A single tryptophan, set in a loop among short β-strands, was the most distinctive residue of this site on a bleomycin resistance family protein from Pseudomonadota. The binder was a 92-residue miniprotein. Every structure and binding verdict here came from computation, not experiment.

Target sequence: MSLTLLLRCSDLASTRDHYRDVLGFSVTDSFETTVTVEFEGSRLIFTEQDLWRQPVSCSGTFYFLVSDIEGYYASIKGQADIVWPLQDMPYGSRDFGVRDCNGYHLAFSQIA

Starting binder: GLSFVFDPDEPVVVVFVFTDDDDLDLDIYLLAEPHRDDDGRYSLTFHFRDMDTGEELGTLSLPLKSPRFEPTDEQMDELADLYEEFRRRRRQ

In silico complex, binder last:
Amino acid sequence: MSLTLLLRCSDLASTRDHYRDVLGFSVTDSFETTVTVEFEGSRLIFTEQDLWRQPVSCSGTFYFLVSDIEGYYASIKGQADIVWPLQDMPYGSRDFGVRDCNGYHLAFSQIA
Amino acid sequence: GLSFVFDPDEPVVVVFVFTDDDDLDLDIYLLAEPHRDDDGRYSLTFHFRDMDTGEELGTLSLPLKSPRFEPTDEQMDELADLYEEFRRRRRQ
Repeated sequence: MSLTLLLRCSDLASTRDHYRDVLGFSVTDSFETTVTVEFEGSRLIFTEQDLWRQPVSCSGTFYFLVSDIEGYYASIKGQADIVWPLQDMPYGSRDFGVRDCNGYHLAFSQIA
Repeated sequence: GLSFVFDPDEPVVVVFVFTDDDDLDLDIYLLAEPHRDDDGRYSLTFHFRDMDTGEELGTLSLPLKSPRFEPTDEQMDELADLYEEFRRRRRQ
């Protein structure tokens, strides 16, 4: 049993397509009320249901570890909304950031 | 590995669910609310709620050393134990 992030989206089908086609995630489940996507062993679940009961903002960042950051960045940079380009960060990570179709910030970081 | 870094100046509510390899029944969700106290210490309060009704079943507050949420094995065990307890109770 593991803890999985559940995110709100406005449209499940377009979110599924964005994660699969723009970000290169795998779609592991697609139901009437949820979509589950996976990237290198990490999962996200999307729902249209308002469980937050308060305004949702995109101030936080979700970090994913990537086995080949150079290859991955090259594969998506032409179509993804890049927030910061692939670079060596002051905190010792080589990562880049994107904004998804719902306004969430995702960061992808090279596995050491 | 997935981790979450919240903005300490504009913290946002995050929702989690417990999953396993079996087809999961989404009975309970965990609404996680970040806090920073007067000493600058971070914590995350988990509100366990019924997926169908939104009823709050209980809470658990976990200390964090930074605005990055990467739970320890002990923290995960604590969350999982309460999750199982609340799952059992909601069927009564």

In the starting model, the binder paired with two target strands through backbone hydrogen bonds. Its first strand ran along target T61 to Y63, and its second along target S2 to L6, with its first helix close to the target's N-terminus. Each mutant was built on and compared with the best design so far, which I'll call the template. All edits were to the binder.

The F6S plus V13I mutant brought no predicted gain or loss, so the starting design stayed the template. Both positions were in loops. F6 had only grazed target G60, and serine made no lasting contact. I13 settled against target W52 and formed a backbone hydrogen bond to it, while binder T19 lost a hydrogen bond to target S2.

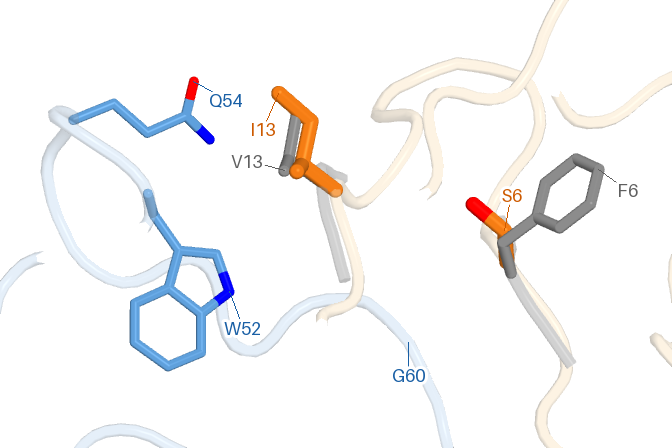
V13I and F6S near target W52, Q54 and G60, with old side chains in gray, new ones in orange and target residues in blue. Each close-up shows one of several predicted models, with close polar atoms joined by dashes; the text counts only contacts that most of the models share.

When D20Y and G54N went into the binder, predicted affinity held, and neither was kept. Tyrosine lay against target M1 as the aspartate had, adding a backbone hydrogen bond to target R43. In another loop, N54 leaned on target R53, which glycine had hardly reached. The extra contacts brought no evident benefit.

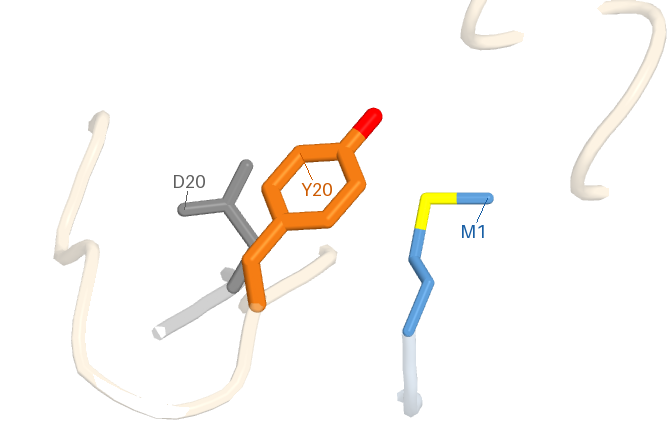
D20Y beside target M1.

The modelled interface for D7Q with L31I was worse than the template's, and the pair was dropped. Glutamine preserved the loop's contact with target S59. On the third strand, I31 lost leucine's faint touch on target W52, and elsewhere binder F16 came away from target T4. These small shifts did not reveal which edit was responsible.

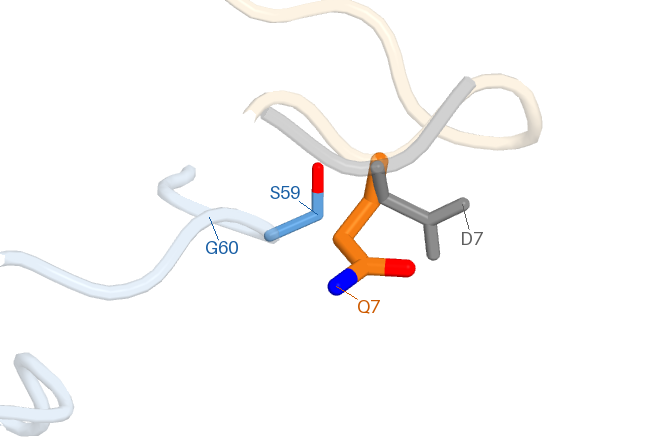
D7Q beside target S59 and G60.

F18G was predicted to leave the binder holding the target less tightly. From the second strand, the phenylalanine ring had covered target M1, S2 and L3, whereas glycine scarcely met them. Lost hydrophobic burial was the likely cost, perhaps compounded by glycine's flexibility in a strand, and the template kept F18.

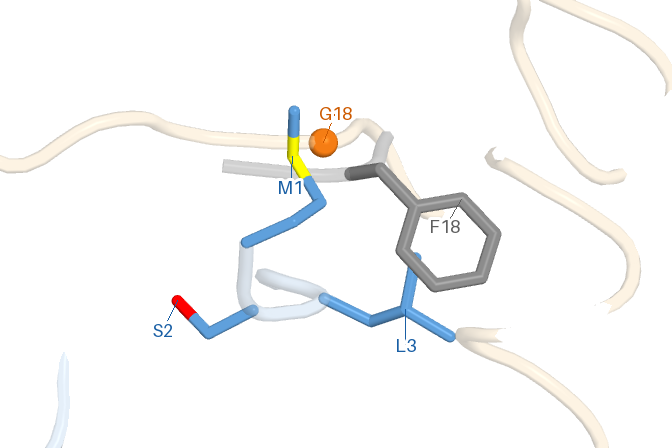
F18G with target M1, S2 and L3.

As for E84Q, the binder was expected to bind about as well as before, and the edit was left out. This first-helix position rested against target M1 with either side chain, suggesting that its negative charge mattered little there.

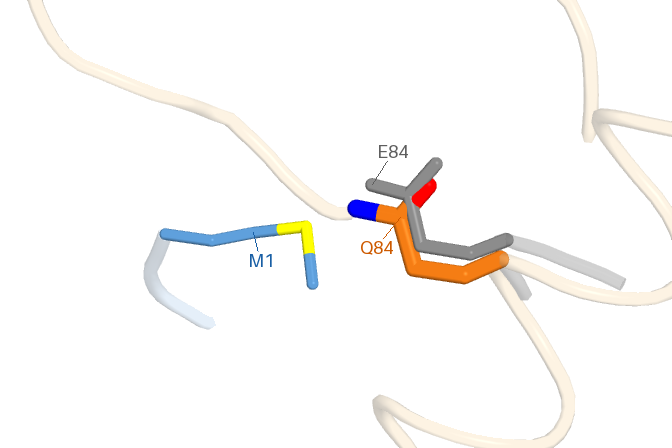
E84Q beside target M1.

The F16Q mutant lost predicted affinity and was discarded. F16, in the second strand, had lain across target L3, T4 and L5, while glutamine met target L6 instead. The backbone hydrogen bonds from binder V15 to target L6 and from binder V17 to target T4 also disappeared. The ring therefore seemed to help hold the strands together, as well as burying nonpolar surface.

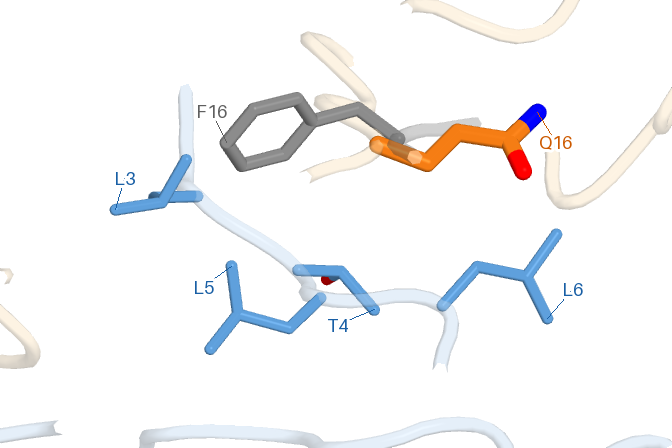
F16Q along target L3, T4, L5 and L6.

The F16Y plus F18L mutant was a keeper, predicted to bind better, and became the template. Tyrosine retained the ring's contacts with target L3, T4 and L5, and leucine still covered target M1 and L3, though no longer S2. Binder E10 gained contact with target S59, while binder V17 parted from target L6. Both edits preserved bulk over the hydrophobic patch, but this comparison alone could not divide the credit.

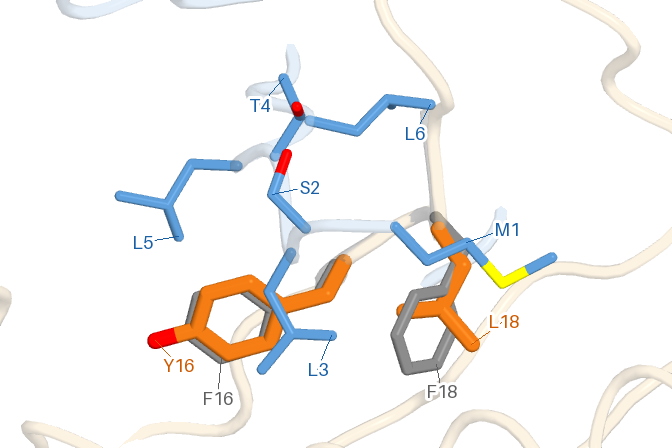
F16Y and F18L along target M1 through L6.

With D7N in the binder, computed affinity stayed level and the template was unchanged. Aspartate and asparagine both just skimmed target S59 and G60, so the charge on this loop residue appeared unimportant. A backbone hydrogen bond that the template made between binder D21 and target R43 vanished without apparent penalty.

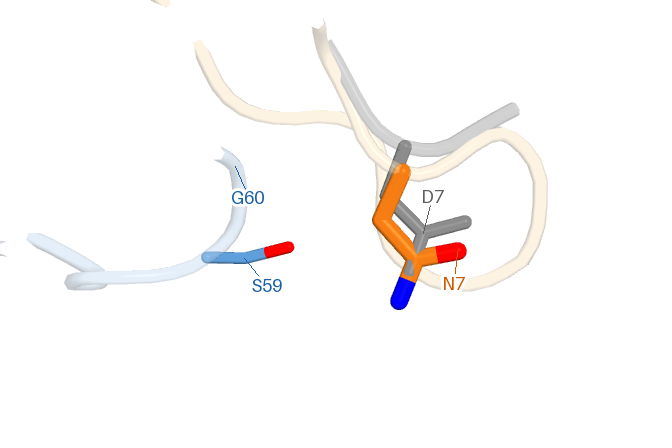
D7N near target S59 and G60.

For V12I, the predicted interface fell below the template's, so valine stayed. This loop residue had nestled against target S57 and S59. Isoleucine kept only S57, and binder F4 lost its contact with target T61. A plausible reading is that even one extra carbon disturbed the fit of the loop and the strand before it.

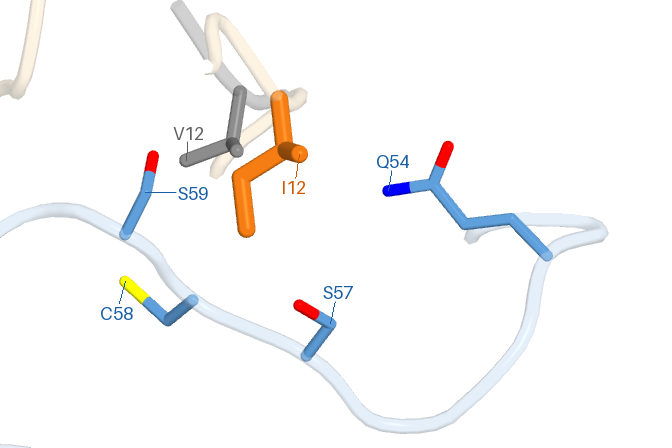
V12I among target Q54, S57, C58 and S59.

V15E left the binder binding far less tightly in the prediction, and was rejected. From the second strand, valine had sat among target L6, L51 and W52. Glutamate maintained the backbone hydrogen bond to L6 and still touched L6 and W52, but lost L51. The size of the drop probably reflected the cost of taking a carboxylate out of water and placing it among nonpolar side chains.

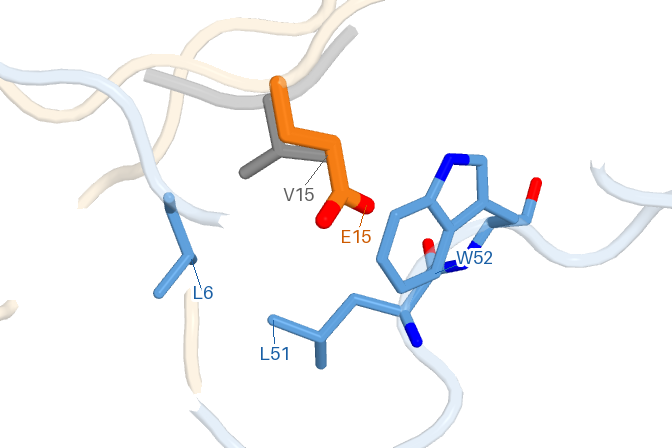
V15E with target L6, L51 and W52.

As for L18E with Y29F, the binder ended up with much weaker predicted binding, and neither went forward. F29, on the third strand, met target L51 just as tyrosine had. E18 remained against target M1 and L3, putting a charge on a greasy surface. Farther away, binder G1 lost its backbone pairing with target L65, and binder L2 left target F62. Glutamate was the likelier culprit on chemical grounds, although it was not tested alone.

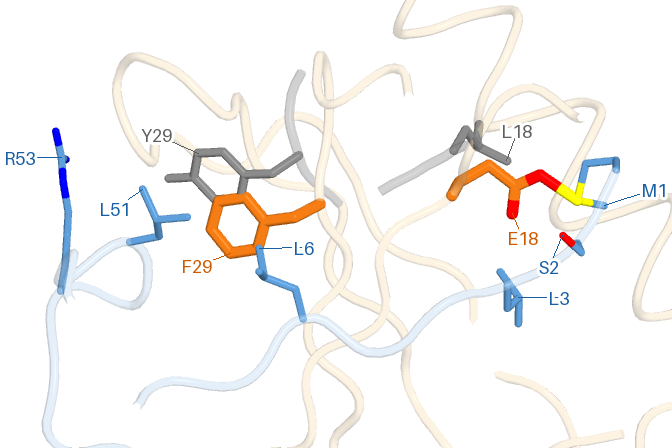
L18E and Y29F with target M1, L3, L6, L51 and R53.

The V12F plus T19I mutant was expected to lose affinity and was set aside. F12 traded target S57 and S59 for C58 and G60. On the second strand, I19 kept the backbone pairing with target S2 but had no hydroxyl to reproduce threonine's hydrogen bonds to target T4 and R43. Either the bulkier loop residue or the missing polar bonds could have accounted for the decline.

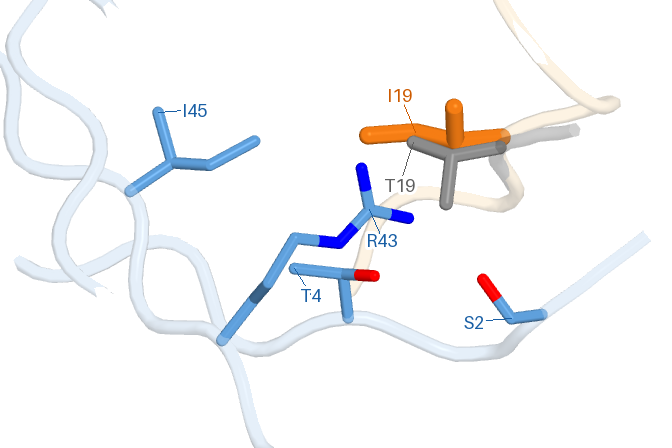
T19I among target S2, T4, R43 and I45.

The V15A plus M51F mutant came out even in predicted binding, leaving the template in place. Alanine kept the backbone bond to target L6 and contact with L6 and W52, but lost target L51. That leucine was still met by binder loop residue 51, now phenylalanine, and its backbone gained a hydrogen bond from binder Y29. Alanine and glutamate thus had the same target neighbours at position 15 with very different results. This pointed to charge as the trouble with V15E, though M51F may have compensated here.

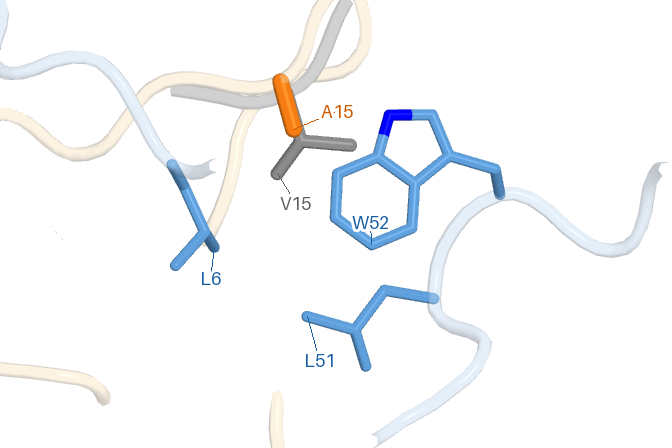
V15A with target L6, L51 and W52.

When V17M and T53E were introduced, modelled affinity again held, and neither was adopted. Methionine kept the second strand's backbone bond to target T4 and reached over to target L6. The loop residue E53 made a backbone hydrogen bond to target R53, but no salt bridge appeared despite the opposite charges.

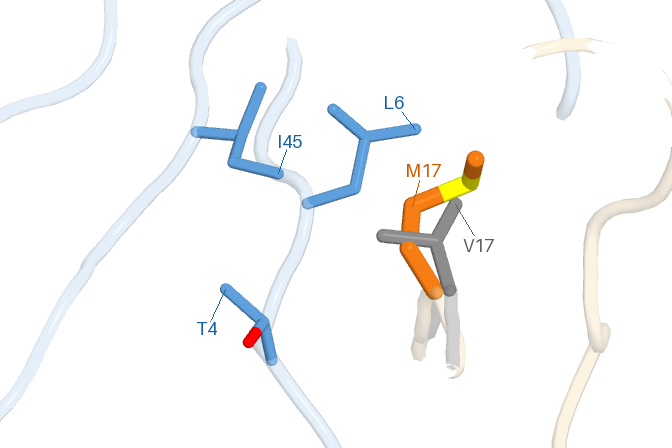
V17M near target T4, L6 and I45.

The computed interface for D20I with D21E was poorer than the template's, so both loop aspartates stayed. D20 had been hydrogen bonded to the backbone of target M1, and isoleucine offered only nonpolar contact. E21 lost the backbone bond to target R43. Since that bond had also gone in neutral mutants, position 20 was a tempting explanation, but D20Y had been tolerated on the earlier template and neither edit was isolated.

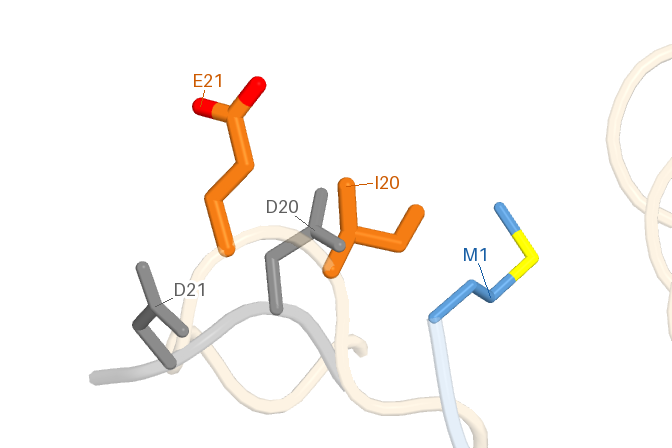
D20I and D21E near target M1.

Y83G was predicted to leave binding just as tight, and was not carried forward. The tyrosine, on the first helix, had rested on target M1, whereas glycine made no stable contact. That contact seemed dispensable, although glycine generally destabilizes helices and an unchanged interface says little about folding.

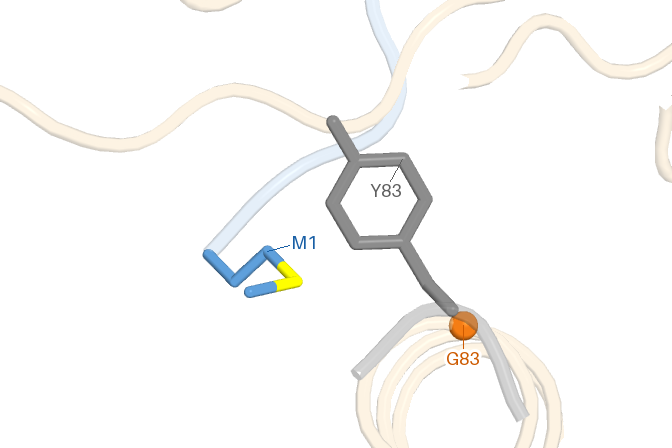
Y83G beside target M1.

As for Y16F, the binder ended up binding worse in the model, so tyrosine stayed. This reversion retained L18 and therefore isolated the hydroxyl at position 16, showing that it contributed in this background. Phenylalanine still touched target L3 and L5 but lost T4. No hydrogen bond from the hydroxyl to the target had been seen, so the contacts did not fully explain the preference.

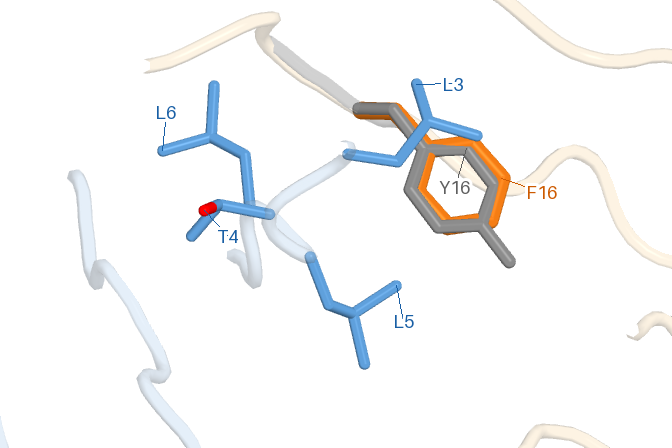
Y16F along target L3, T4, L5 and L6.

The F4I plus L79D mutant suffered a large loss of predicted affinity and was dropped. No reliable binding arrangement emerged, so there were no new contacts to interpret. In the template, F4 on the first strand had spanned target G60, T61 and F62, and L79 on the first helix had touched target L3. Removing the ring or charging that hydrophobic helix position could each have been damaging.

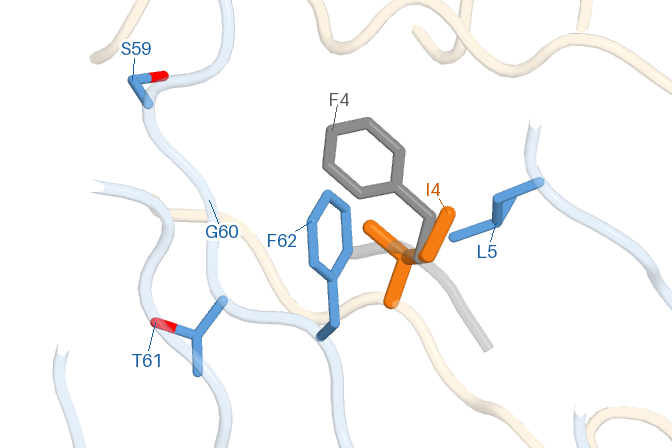
F4I with target L5, S59, G60, T61 and F62.

The L2V mutant was a keeper, with better predicted binding, and became the template. In the binder's N-terminal loop, valine held on to target L5, S42, F62 and F64, gave up target L44, and made a backbone hydrogen bond to S42. Binder R68 came to rest on target Y63, while binder G1 lost its pairing with target L65. The shorter side chain may have let this end seat more comfortably.

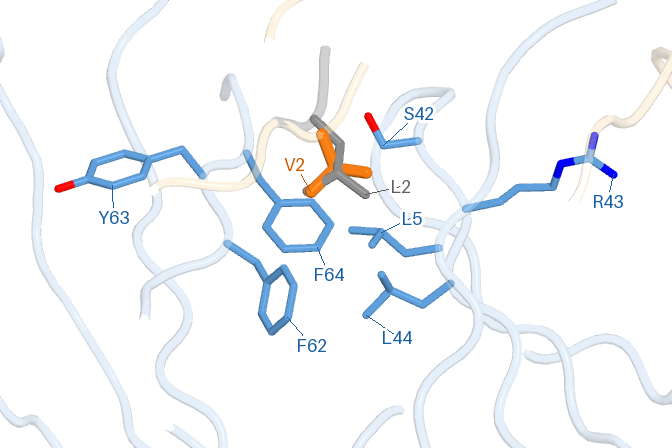
L2V among target L5, S42, L44, F62, Y63 and F64.

That mutant was the best design overall. It carried L2V, F16Y and F18L, had a confidently modelled interface, and was predicted to bind far better than the start.

Final binder: GVSFVFDPDEPVVVVYVLTDDDDLDLDIYLLAEPHRDDDGRYSLTFHFRDMDTGEELGTLSLPLKSPRFEPTDEQMDELADLYEEFRRRRRQ

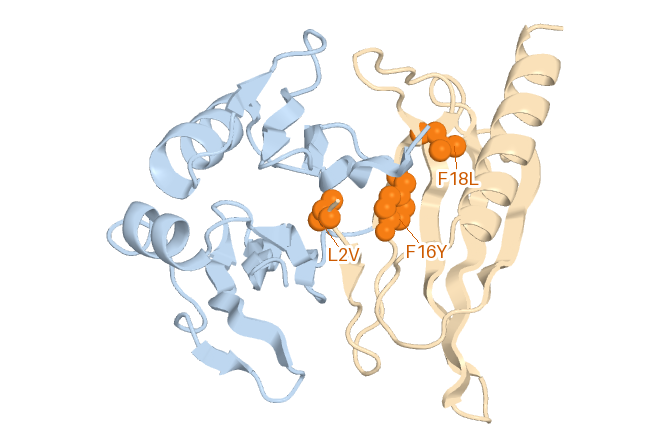
The final complex, with the target in pale blue, the binder in pale orange and side chains that differ from the start as orange spheres.

Taken together, the predictions favored a binder that paired with both target strands, using binder residues 3 and 5 against target Y63 and T61, and binder residues 15, 17 and 19 against target L6, T4 and S2. On that frame, they preferred valine to leucine at position 2, facing target L5, F62 and F64. Position 16 did best with an aromatic ring, especially tyrosine, over target L3 and L5. Position 18 suited a substantial hydrophobic residue over target M1 and L3, position 15 a small nonpolar one beside target L6 and W52, and position 12 valine rather than anything larger that was tried. Keeping binder F4, T19, D20 and L79 also looked prudent, though that evidence came from paired edits.

The things to avoid were negative charges against the hydrophobic patches, a feature of all the largest predicted losses, along with glutamine at 16 or glycine at 18. Added loop contacts around target W52 and R53 brought no predicted gain, and the improvements came from conservative edits to residues already in the interface.